A lysine on one strand of the target, a viral histone-like protein from Vibrio, drew a cluster of acidic and polar binder side chains around it. Much of the remaining site was hydrophobic, formed by the target's helices and neighboring strands. The starting design was a 63-residue minibinder with three helices. All structures and outcomes here came from a predictive model rather than from measurement, and real binding may differ.

Target sequence: MYISSVLLNQAKRMMIMNIDKLVETISEKVQMPKTSVKAVLEALGETGQEVLLEKDEFTIPNLAKMKVTTAKARKGRNPKTGEDIHIEAKMKVSATPVKAIKDKVALLPVEE

Starting binder sequence: DDDDDESNESIRETLRIVFRLEGPEVLSFIANIFFQIALRAGDEEAAEAALEAFLEAAEEEEE

Predicted starting complex, target first:
């Protein structure tokens, strides 16, 4: 699936708008200026990138955990021709909900 | 290749759950983080998975 520039720009605008609403809510809860709250949330994202790439795992408190695995460069064999090939190193990212979220899902009624 | 599909789906599924329980503002924050991390790791398929899940949820809210 390809990400078009139109869809990417639309998603960015919607995310910014919703994140500003989140900043407002948090600002009221902790009684801090919106600019300070926004800076903290931005720092969390930037720190998460650094931590994940250094420790292979980063947890956003109460919400979700991301993990990265690295498939190391190695030699393989083309199954069609039998020739040796070089397989480049590759990073792969995955995510899971944290326990707090899983516990909330378990409390939801099954309506069927 | 099968592992790649499971990893991408784990991102989509996690974001769907977050949207259902916490709403669109939290979803936007988390999806943006997932998207940026995936791009930095060079996992463009994971970045697309995060964006796709966000757009799907955004369409549901407009209904």
């Amino acid at each position: 699936m390809y990400i078009s520039s139109v869809l990417l720009n639309q998603a960015k605008r919607m995310m910014i708008m919703n994140i500003d609403k989140l900043v407002e809510t948090i600002s009221e809860k902790v009684q801090m200026p919106k600019t300070s709250v926004k800076a903290v949330l931005e720092a969390l994202g930037e720190t998460g990138q650094e931590v994940l790439l250094e420790k292979d795992e980063f947890t956003i408190p109460n919400l979700a955990k991301m993990k990265v695995t690295t498939a190391k460069a190695r030699k393989g064999r083309n199954p069609k021709t039998g020739e040796d090939i070089h397989i480049e190193a590759k990073m792969k990212v995955s995510a899971t909900p944290v326990k707090a979220i899983k516990d909330k899902v378990a409390l939801l009624p099954v309506e069927e | 290749d099968d592992d790649d599909d499971e990893s991408n789906e784990s991102i989509r599924e996690t974001l769907r759950i977050v949207f259902r329980l916490e709403g669109p503002e939290v979803l936007s924050f988390i999806a943006n983080i997932f998207f940026q991390i995936a791009l930095r790791a060079g996992d463009e398929e994971a970045a697309e998975a995060a964006l796709e899940a966000f757009l799907e949820a955004a369409e549901e809210e407009e209904e």

That lysine, target Lys92, formed salt bridges with binder Asp43 and Glu45 and a hydrogen bond with binder Asn8. The binder's first helix ran along the same strand and reached the target's C-terminal helix. Its second helix set Phe29, Ile33, Phe34 and Ile37 against the main hydrophobic surface, and its third lay against the target's N-terminal helix. Every substitution below was made in the binder, and each variant was built from and compared with the working design, the best one up to that point.

## Variant 1

Glu22Lys + Phe29Pro was computed to be highly unfavorable, and the model could not place the binder with confidence. Binder Glu22 had formed a salt bridge with target Lys104, while Phe29 had nestled against target Leu22, Leu41 and Leu44. A lysine would bring like charges together, and a proline would both remove the aromatic ring and strain the second helix. Either could explain the result.

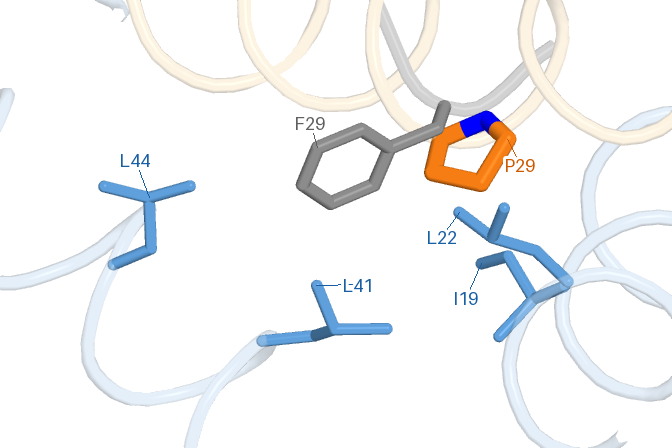
Phe29Pro, with the old side chain in gray, the new one in orange and target Ile19, Leu22, Leu41 and Leu44 in blue. Here and below, any dashes link polar atoms that lie close in one sampled model; only those that persist from model to model count as bonds in the text.

## Variant 2

The calculation strongly disfavored Ile37Thr + Glu52Asp + Phe54Tyr. In the second helix, Ile37 had contacted target Gly48, Gln49, Leu52 and Met66, but threonine kept only Leu52. In the third, Tyr54 gained hydrogen bonds to target Asn18 and the backbone of Met14 and Met15, while losing Ala11. Asp52 made no lasting contact, and binder Ser7 and Asn8 let go of target Lys92. Adding hydroxyl groups to hydrophobic patches may have cost more than the new hydrogen bonds returned.

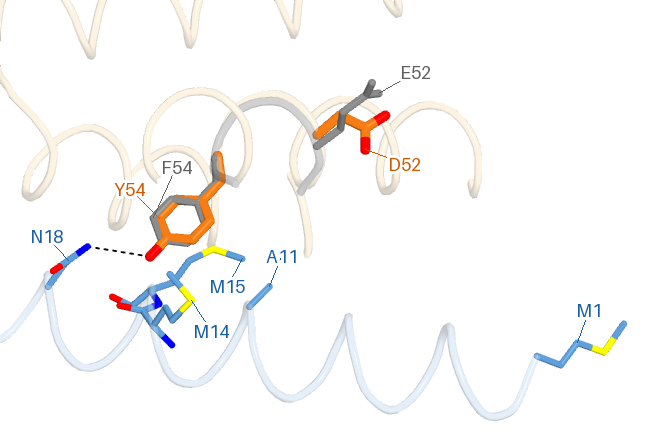
Phe54Tyr and Glu52Asp, shown with target Met1, Ala11, Met14, Met15 and Asn18.

## Variant 3

Asp3Glu + Ser7Ala + Ile30Val was expected to be a stronger binder and became the working design. Ala7, in the first helix, kept the serine's contact with target Lys92 and added Ser94. Val30 stayed on target Leu63 but no longer reached Ile60, and position 3 had no persistent contact in either form. Alanine suits helices and fits into close quarters, which makes it a plausible contributor, although it was not tested alone.

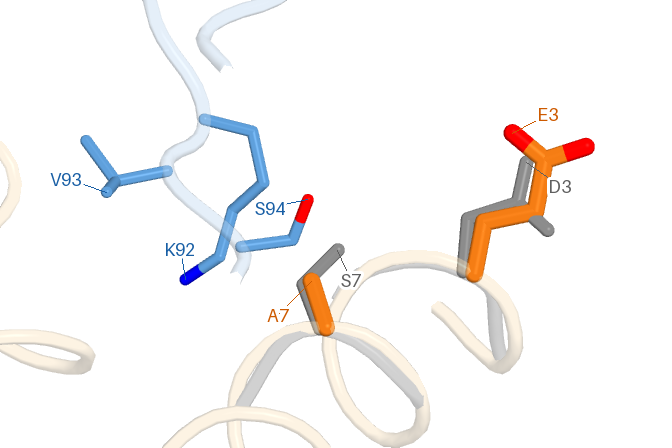
Ser7Ala and Asp3Glu, shown with target Lys92, Val93 and Ser94.

## Variant 4

Phe34Met + Phe35Met + Glu45Lys was computed to be roughly neutral and was not kept. Binder Met34 held on to target Met66 and Ala95 but gave up Ile60 and Ala64, while binder Met35 picked up target Met15. Lys45 lost the salt bridge to target Lys92. Elsewhere, binder Ile33 reached target Leu44 and Gln36 hydrogen-bonded to target Gln49. Gains may have offset losses, and the Glu45 salt bridge appeared dispensable in this combination.

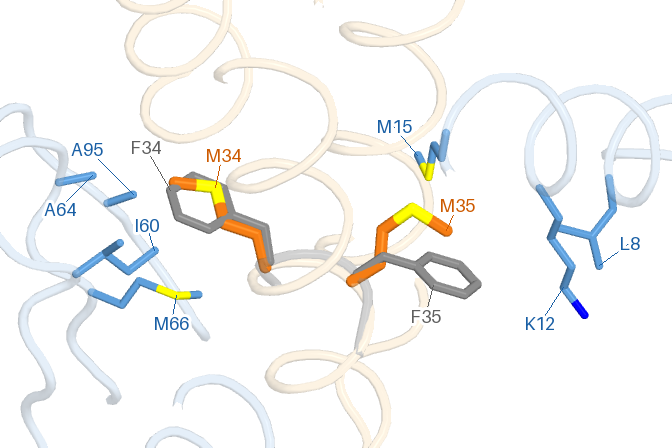
Phe34Met and Phe35Met, shown with target Leu8, Met15, Ile60, Ala64, Met66 and Ala95.

## Variant 5

Val18Ile + Ala38Ser was favored by the calculation, and both substitutions were carried forward. Val18, in the first helix, had made no regular contact, whereas the longer isoleucine reached target Leu63. Position 38 only grazed target Val93, as either alanine or serine. The added hydrophobic packing was the likelier source of the gain, though a contribution from serine could not be excluded.

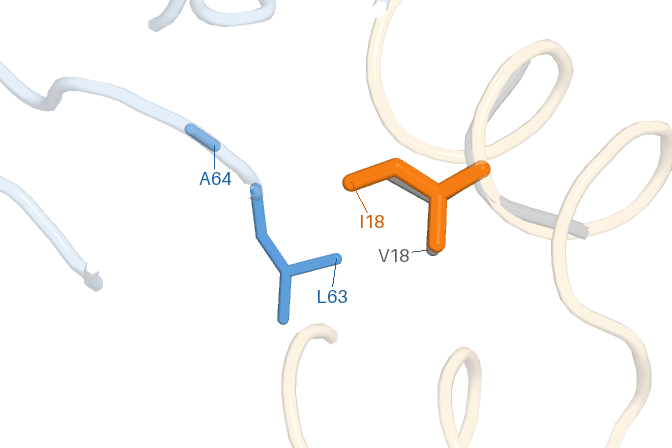
Val18Ile beside target Leu63 and Ala64.

## Variant 6

Ile17Arg + Arg20Val + Arg40Tyr was expected to be a much weaker binder, with no reliable bound arrangement. Binder Ile17 had sat at the edge of target Pro97, Ile101 and Val105, a nonpolar setting ill suited to a charge. Arg20 had rested on target Leu108, and Arg40 had lain along target Gln49 and Leu53, hydrogen-bonding to the glutamine. Valine and tyrosine may have been unable to replace those long, flexible side chains.

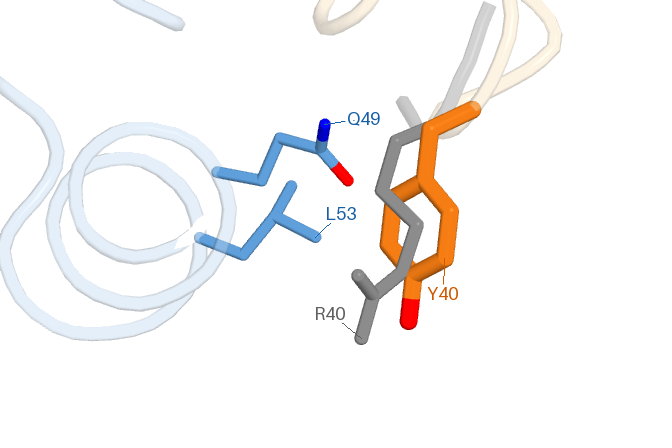
Arg40Tyr, laid onto the earlier design's pose, with target Gln49 and Leu53.

## Variant 7

Asp4Tyr + Leu21Glu + Phe35Leu was computed to be unfavorable. Binder Leu21 had fitted among target Ile101, Lys104, Val105 and Leu108, and glutamate retained only Val105. Tyr4 still touched target Lys92 but could not reproduce the aspartate's salt bridge to Lys90. Leu35 preserved the contact with target Leu8. The lost salt bridge and the charge in a largely hydrophobic patch were both plausible costs.

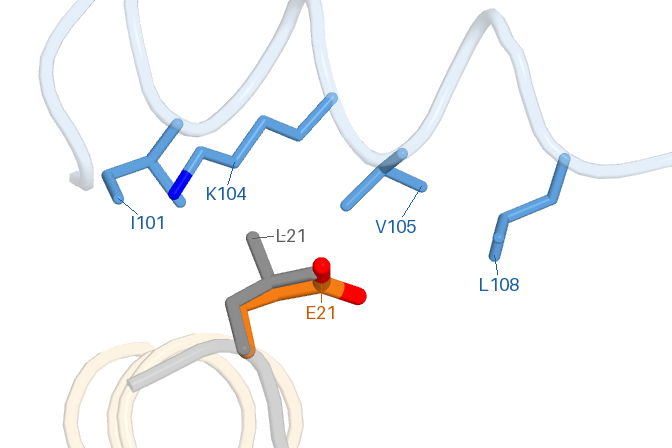
Leu21Glu among target Ile101, Lys104, Val105 and Leu108.

## Variant 8

Phe29His + Phe34Met + Phe54Gly was heavily disfavored by the calculation, which left the binder's position uncertain. The three rings had covered separate target patches: Phe29 the leucine cluster, Phe34 the strand surface around Met66, and Phe54 the helix bearing Ala11, Met14 and Met15. Since Phe34Met had been tolerated in variant 4, suspicion fell mainly on the more polar histidine and on glycine, which has no side chain and weakens helices.

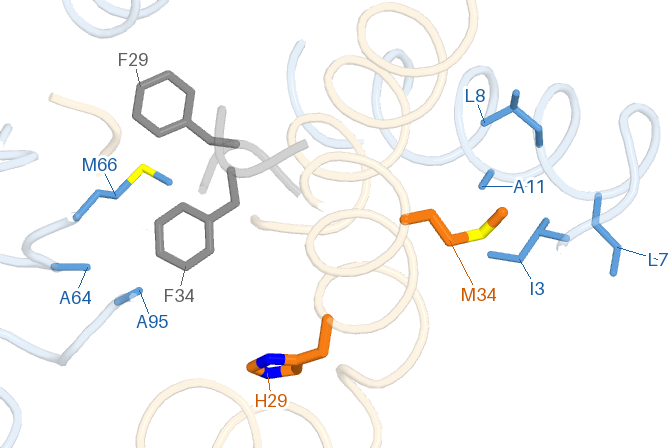
Phe29His and Phe34Met, laid onto the earlier design's pose, with target residues including Ala64, Met66 and Ala95.

## Variant 9

The calculation weighed heavily against Ala31Glu + Arg40Gly + Leu55Val and gave no trustworthy complex. Binder Ala31 had only brushed target Met15, and a glutamate there may have been too large or too polar. Glycine removed the side chain that had met target Gln49 and Leu53, and valine shortened the one that had met target Ala11. Both are also poorer helix formers, so the binder's own fold may have suffered.

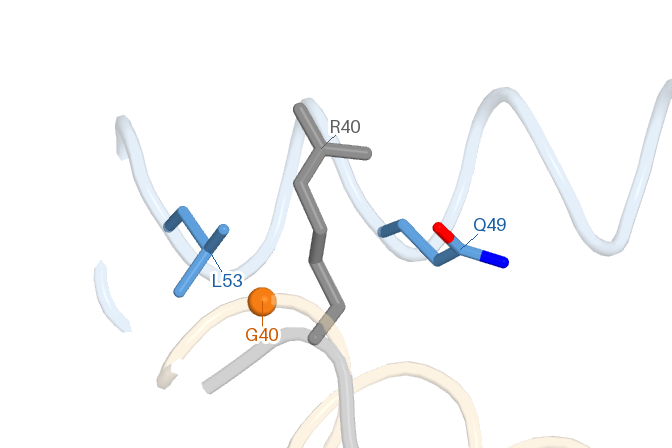
Arg40Gly, laid onto the earlier design's pose, with target Gln49 and Leu53.

## Variant 10

Ala7Thr + Asn32Phe + Arg40Glu was expected to be a weaker binder. Thr7 touched target Ser94 but lost Lys92. Glu40 stayed against target Gln49, without the arginine's hydrogen bond or its reach to Leu53. Phe32 met the same target residues as the asparagine, Met15 and Ile19, so its ring found no new partner. The losses at positions 7 and 40 offered the readiest explanation.

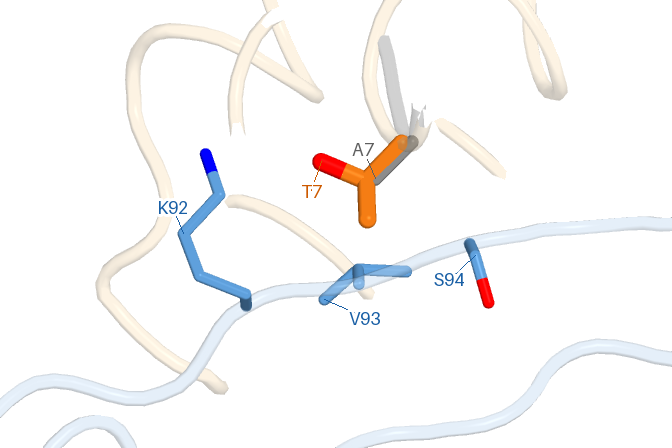
Ala7Thr beside target Lys92, Val93 and Ser94.

## Variant 11

On its own, Ser38Asp was computed to be very unfavorable. Like serine, the aspartate only skimmed target Val93, but the surrounding contacts shifted. Binder Ala7 and Asn8 lost target Lys92, and binder Ile11 lost Val93. New contacts from the second helix to target Lys12, Leu22 and Met66 did not compensate. A carboxylate in this nonpolar spot may have loosened the first helix from the target strand.

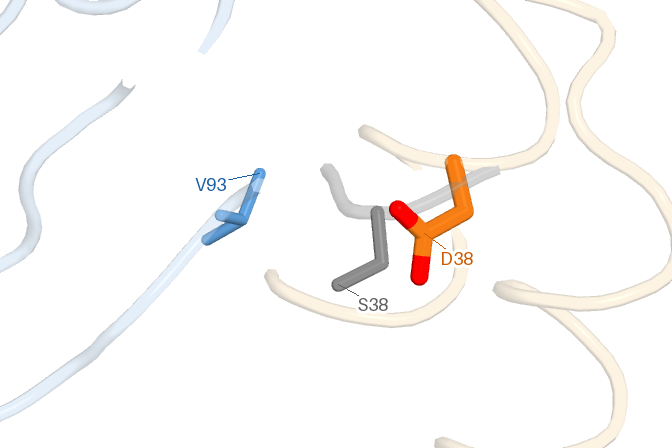
Ser38Asp next to target Val93.

## Variant 12

Ile18Val + Ser28Ala + Ala46Gly was disfavored by the calculation. Returning to valine removed the contact with target Leu63, consistent with variant 5. Ala28 remained against target Met15 and Asn18 but lacked the serine's hydrogen bond to Asn18. Gly46 had little contact and may have made the third helix less stable. Binder Asp43 also lost its packing against target Val93, and Phe54 lost target Ala11, so no single cause stood out.

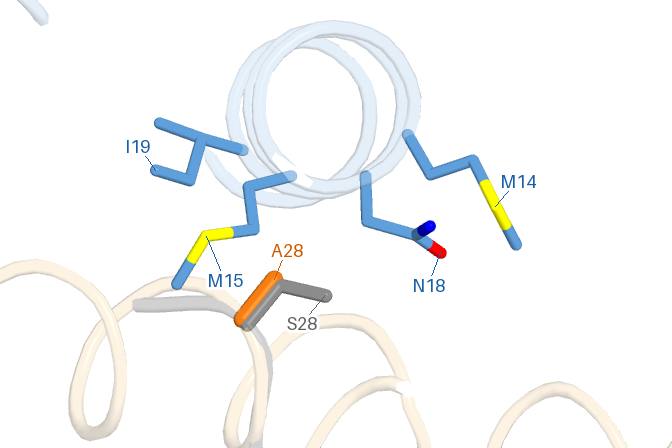
Ser28Ala with target Met14, Met15, Asn18 and Ile19.

## Variant 13

Glu48Ile made essentially no difference to the calculation and was not adopted. This third-helix residue only lightly touched the target's N-terminus around Met1 and Ile3, before and after, although binder Leu55 gained a contact with target Leu7. Position 48 seemed too peripheral for a hydrophobic side chain to pay off.

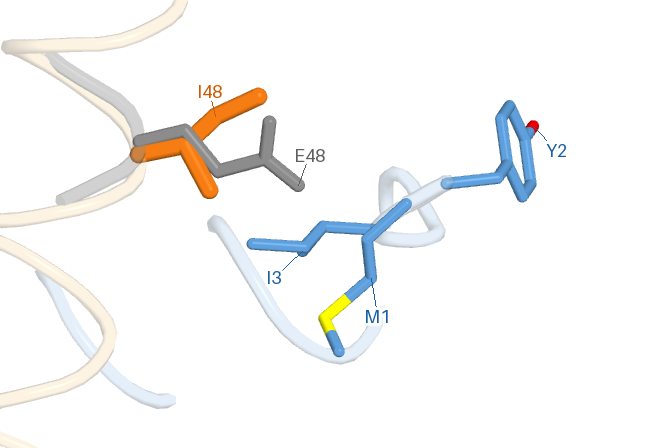
Glu48Ile near target Met1, Tyr2 and Ile3.

## Variant 14

Ile37Val was expected to bind about as well as the working design, which kept its isoleucine. Valine lost target Gly48 but still lay against Gln49, Leu52 and Met66. Threonine, similar in shape, had retained only Leu52 in variant 2. The comparison suggested that nonpolar character mattered more here than length, though the threonine had come with other substitutions.

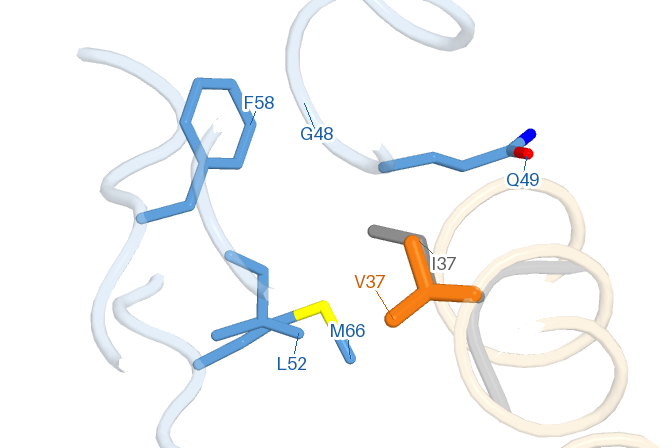
Ile37Val with target Gly48, Gln49, Leu52, Phe58 and Met66.

## Variant 15

Ile17Asn + Asp43Glu + Phe54Asn was computed to be strongly unfavorable, and no dependable binding mode emerged. Asp43, in the loop after the second helix, had combined a salt bridge to target Lys92 with a hydrogen bond to the backbone of target Val93. Glutamate kept the charge, but its extra length may have spoiled that geometry. The asparagines also put polar amides by hydrophobic surfaces, most notably where Phe54 had covered target Met14 and Met15.

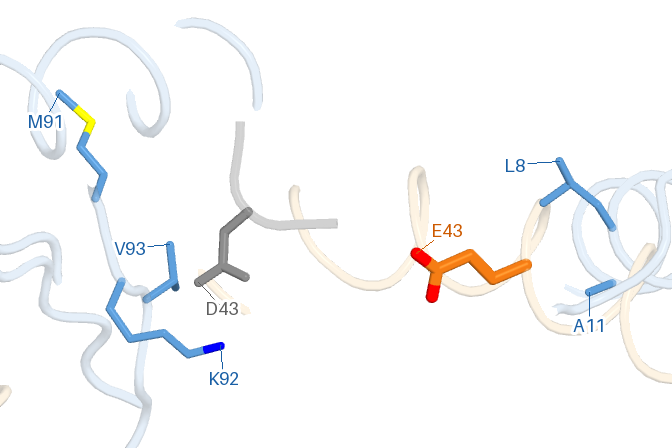
Asp43Glu, laid onto the earlier design's pose, with target Met91, Lys92 and Val93.

## Variant 16

A far weaker binder was expected from Leu21Met + Phe29Ser + Ala46Asp, which the model could not dock convincingly. Serine was probably too small and polar to cover target Leu22, Leu41 and Leu44, echoing the other variants that replaced Phe29. Methionine was a milder change beside the target's C-terminal helix, while Asp46 introduced a charge near target Lys92 and Val93. Their separate effects remained unknown.

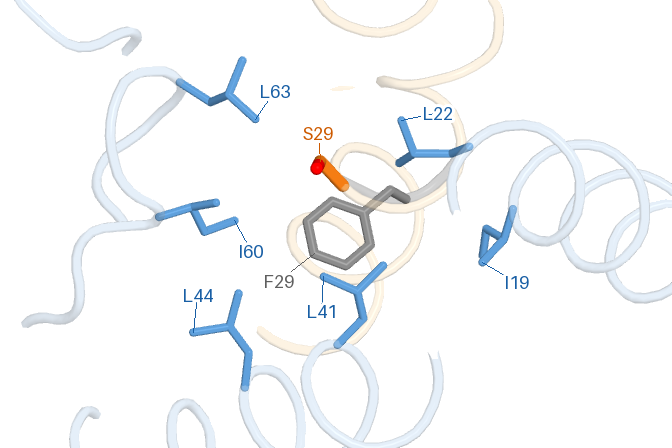
Phe29Ser, laid onto the earlier design's pose, with target Ile19, Leu22, Leu41, Leu44, Ile60 and Leu63.

## Variant 17

The calculation disfavored the single substitution Ala7Asp. Aspartate touched target Lys92 and Ser94 just as alanine had, so the contacts did not explain the result. It formed no salt bridge with the lysine, and may have paid for its poor helix propensity and the nearby acidic binder residues with nothing in return.

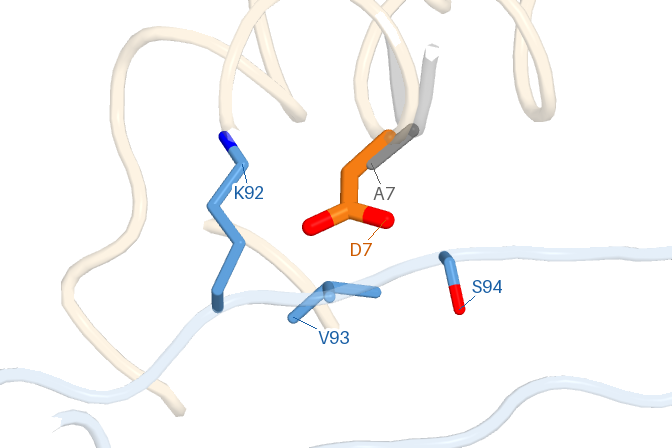
Ala7Asp beside target Lys92, Val93 and Ser94.

## Variant 18

Asp1Ser was computed to be favorable and entered the working design. Neither residue made sustained contact with the target, so the interface offered no direct explanation. Removing a charge from the binder's very acidic N-terminus may have eased repulsion within the binder.

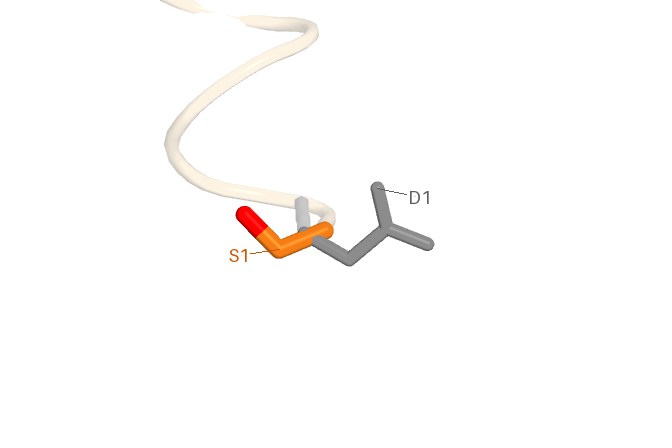
Asp1Ser, with no target residue close enough to be drawn.

## Variant 19

Ala7Thr + Ile17Thr was expected to be a weaker binder. Thr7 touched target Ser94 rather than Lys92, as in variant 10. Ile17 had by now settled against target Val105, which threonine hardly reached, and binder Asp43 lost its packing against target Val93. The two threonines, more polar than the residues they replaced, may have seated the first helix less snugly.

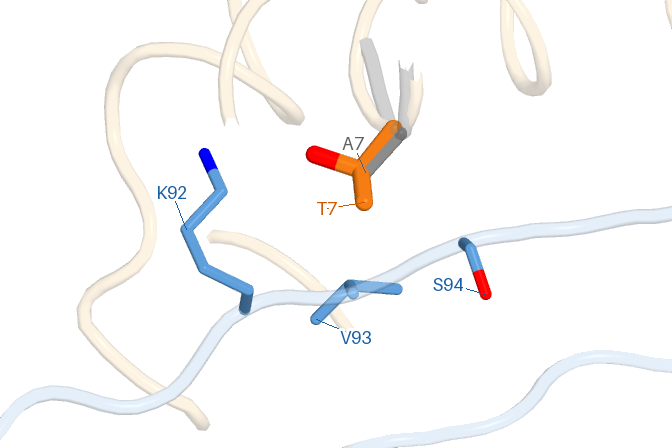
Ala7Thr with target Lys92, Val93 and Ser94.

## The final design and what the target favored

The best design overall was variant 18, carrying Asp1Ser + Asp3Glu + Ser7Ala + Val18Ile + Ile30Val + Ala38Ser. It was expected to be a much stronger binder than the starting design, and its interface was modelled with confidence.

Final binder sequence: SDEDDEANESIRETLRIIFRLEGPEVLSFVANIFFQISLRAGDEEAAEAALEAFLEAAEEEEE

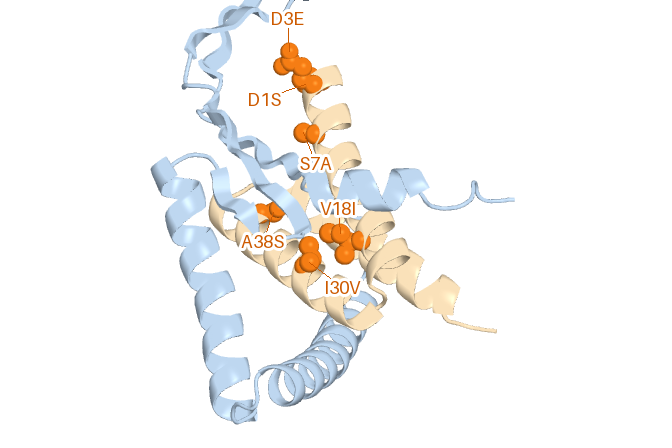
The whole final complex, with the target in pale blue, the binder in pale orange and the side chains that differ from the start as orange spheres.

The predictions favored keeping the hydrophobic contacts: binder Phe29 on target Leu22, Leu41 and Leu44, binder Phe54 on target Ala11, Met14 and Met15, and binder Leu21 and Ile17 on the target's C-terminal helix. Isoleucine at binder position 18 was preferred for reaching target Leu63. Position 37 accepted isoleucine or valine, and position 34 tolerated methionine in one combination.

Around this core, the favored designs retained binder Asp43 at target Lys92 and Val93, Asp4 at target Lys90, Glu22 at target Lys104, Ser28 at target Asn18 and Arg40 along target Gln49 and Leu53. These preferences, like most of those in the core, rested on variants with several substitutions and were correspondingly tentative.

Near the target's Lys92 strand, the predictions favored small, uncharged binder residues, with alanine at position 7 and serine at 38. Aspartate at either was disfavored even alone, whereas serine in place of aspartate at position 1 helped. The calculations also argued against polar side chains on the hydrophobic patches and against glycine or proline within the binder's helices.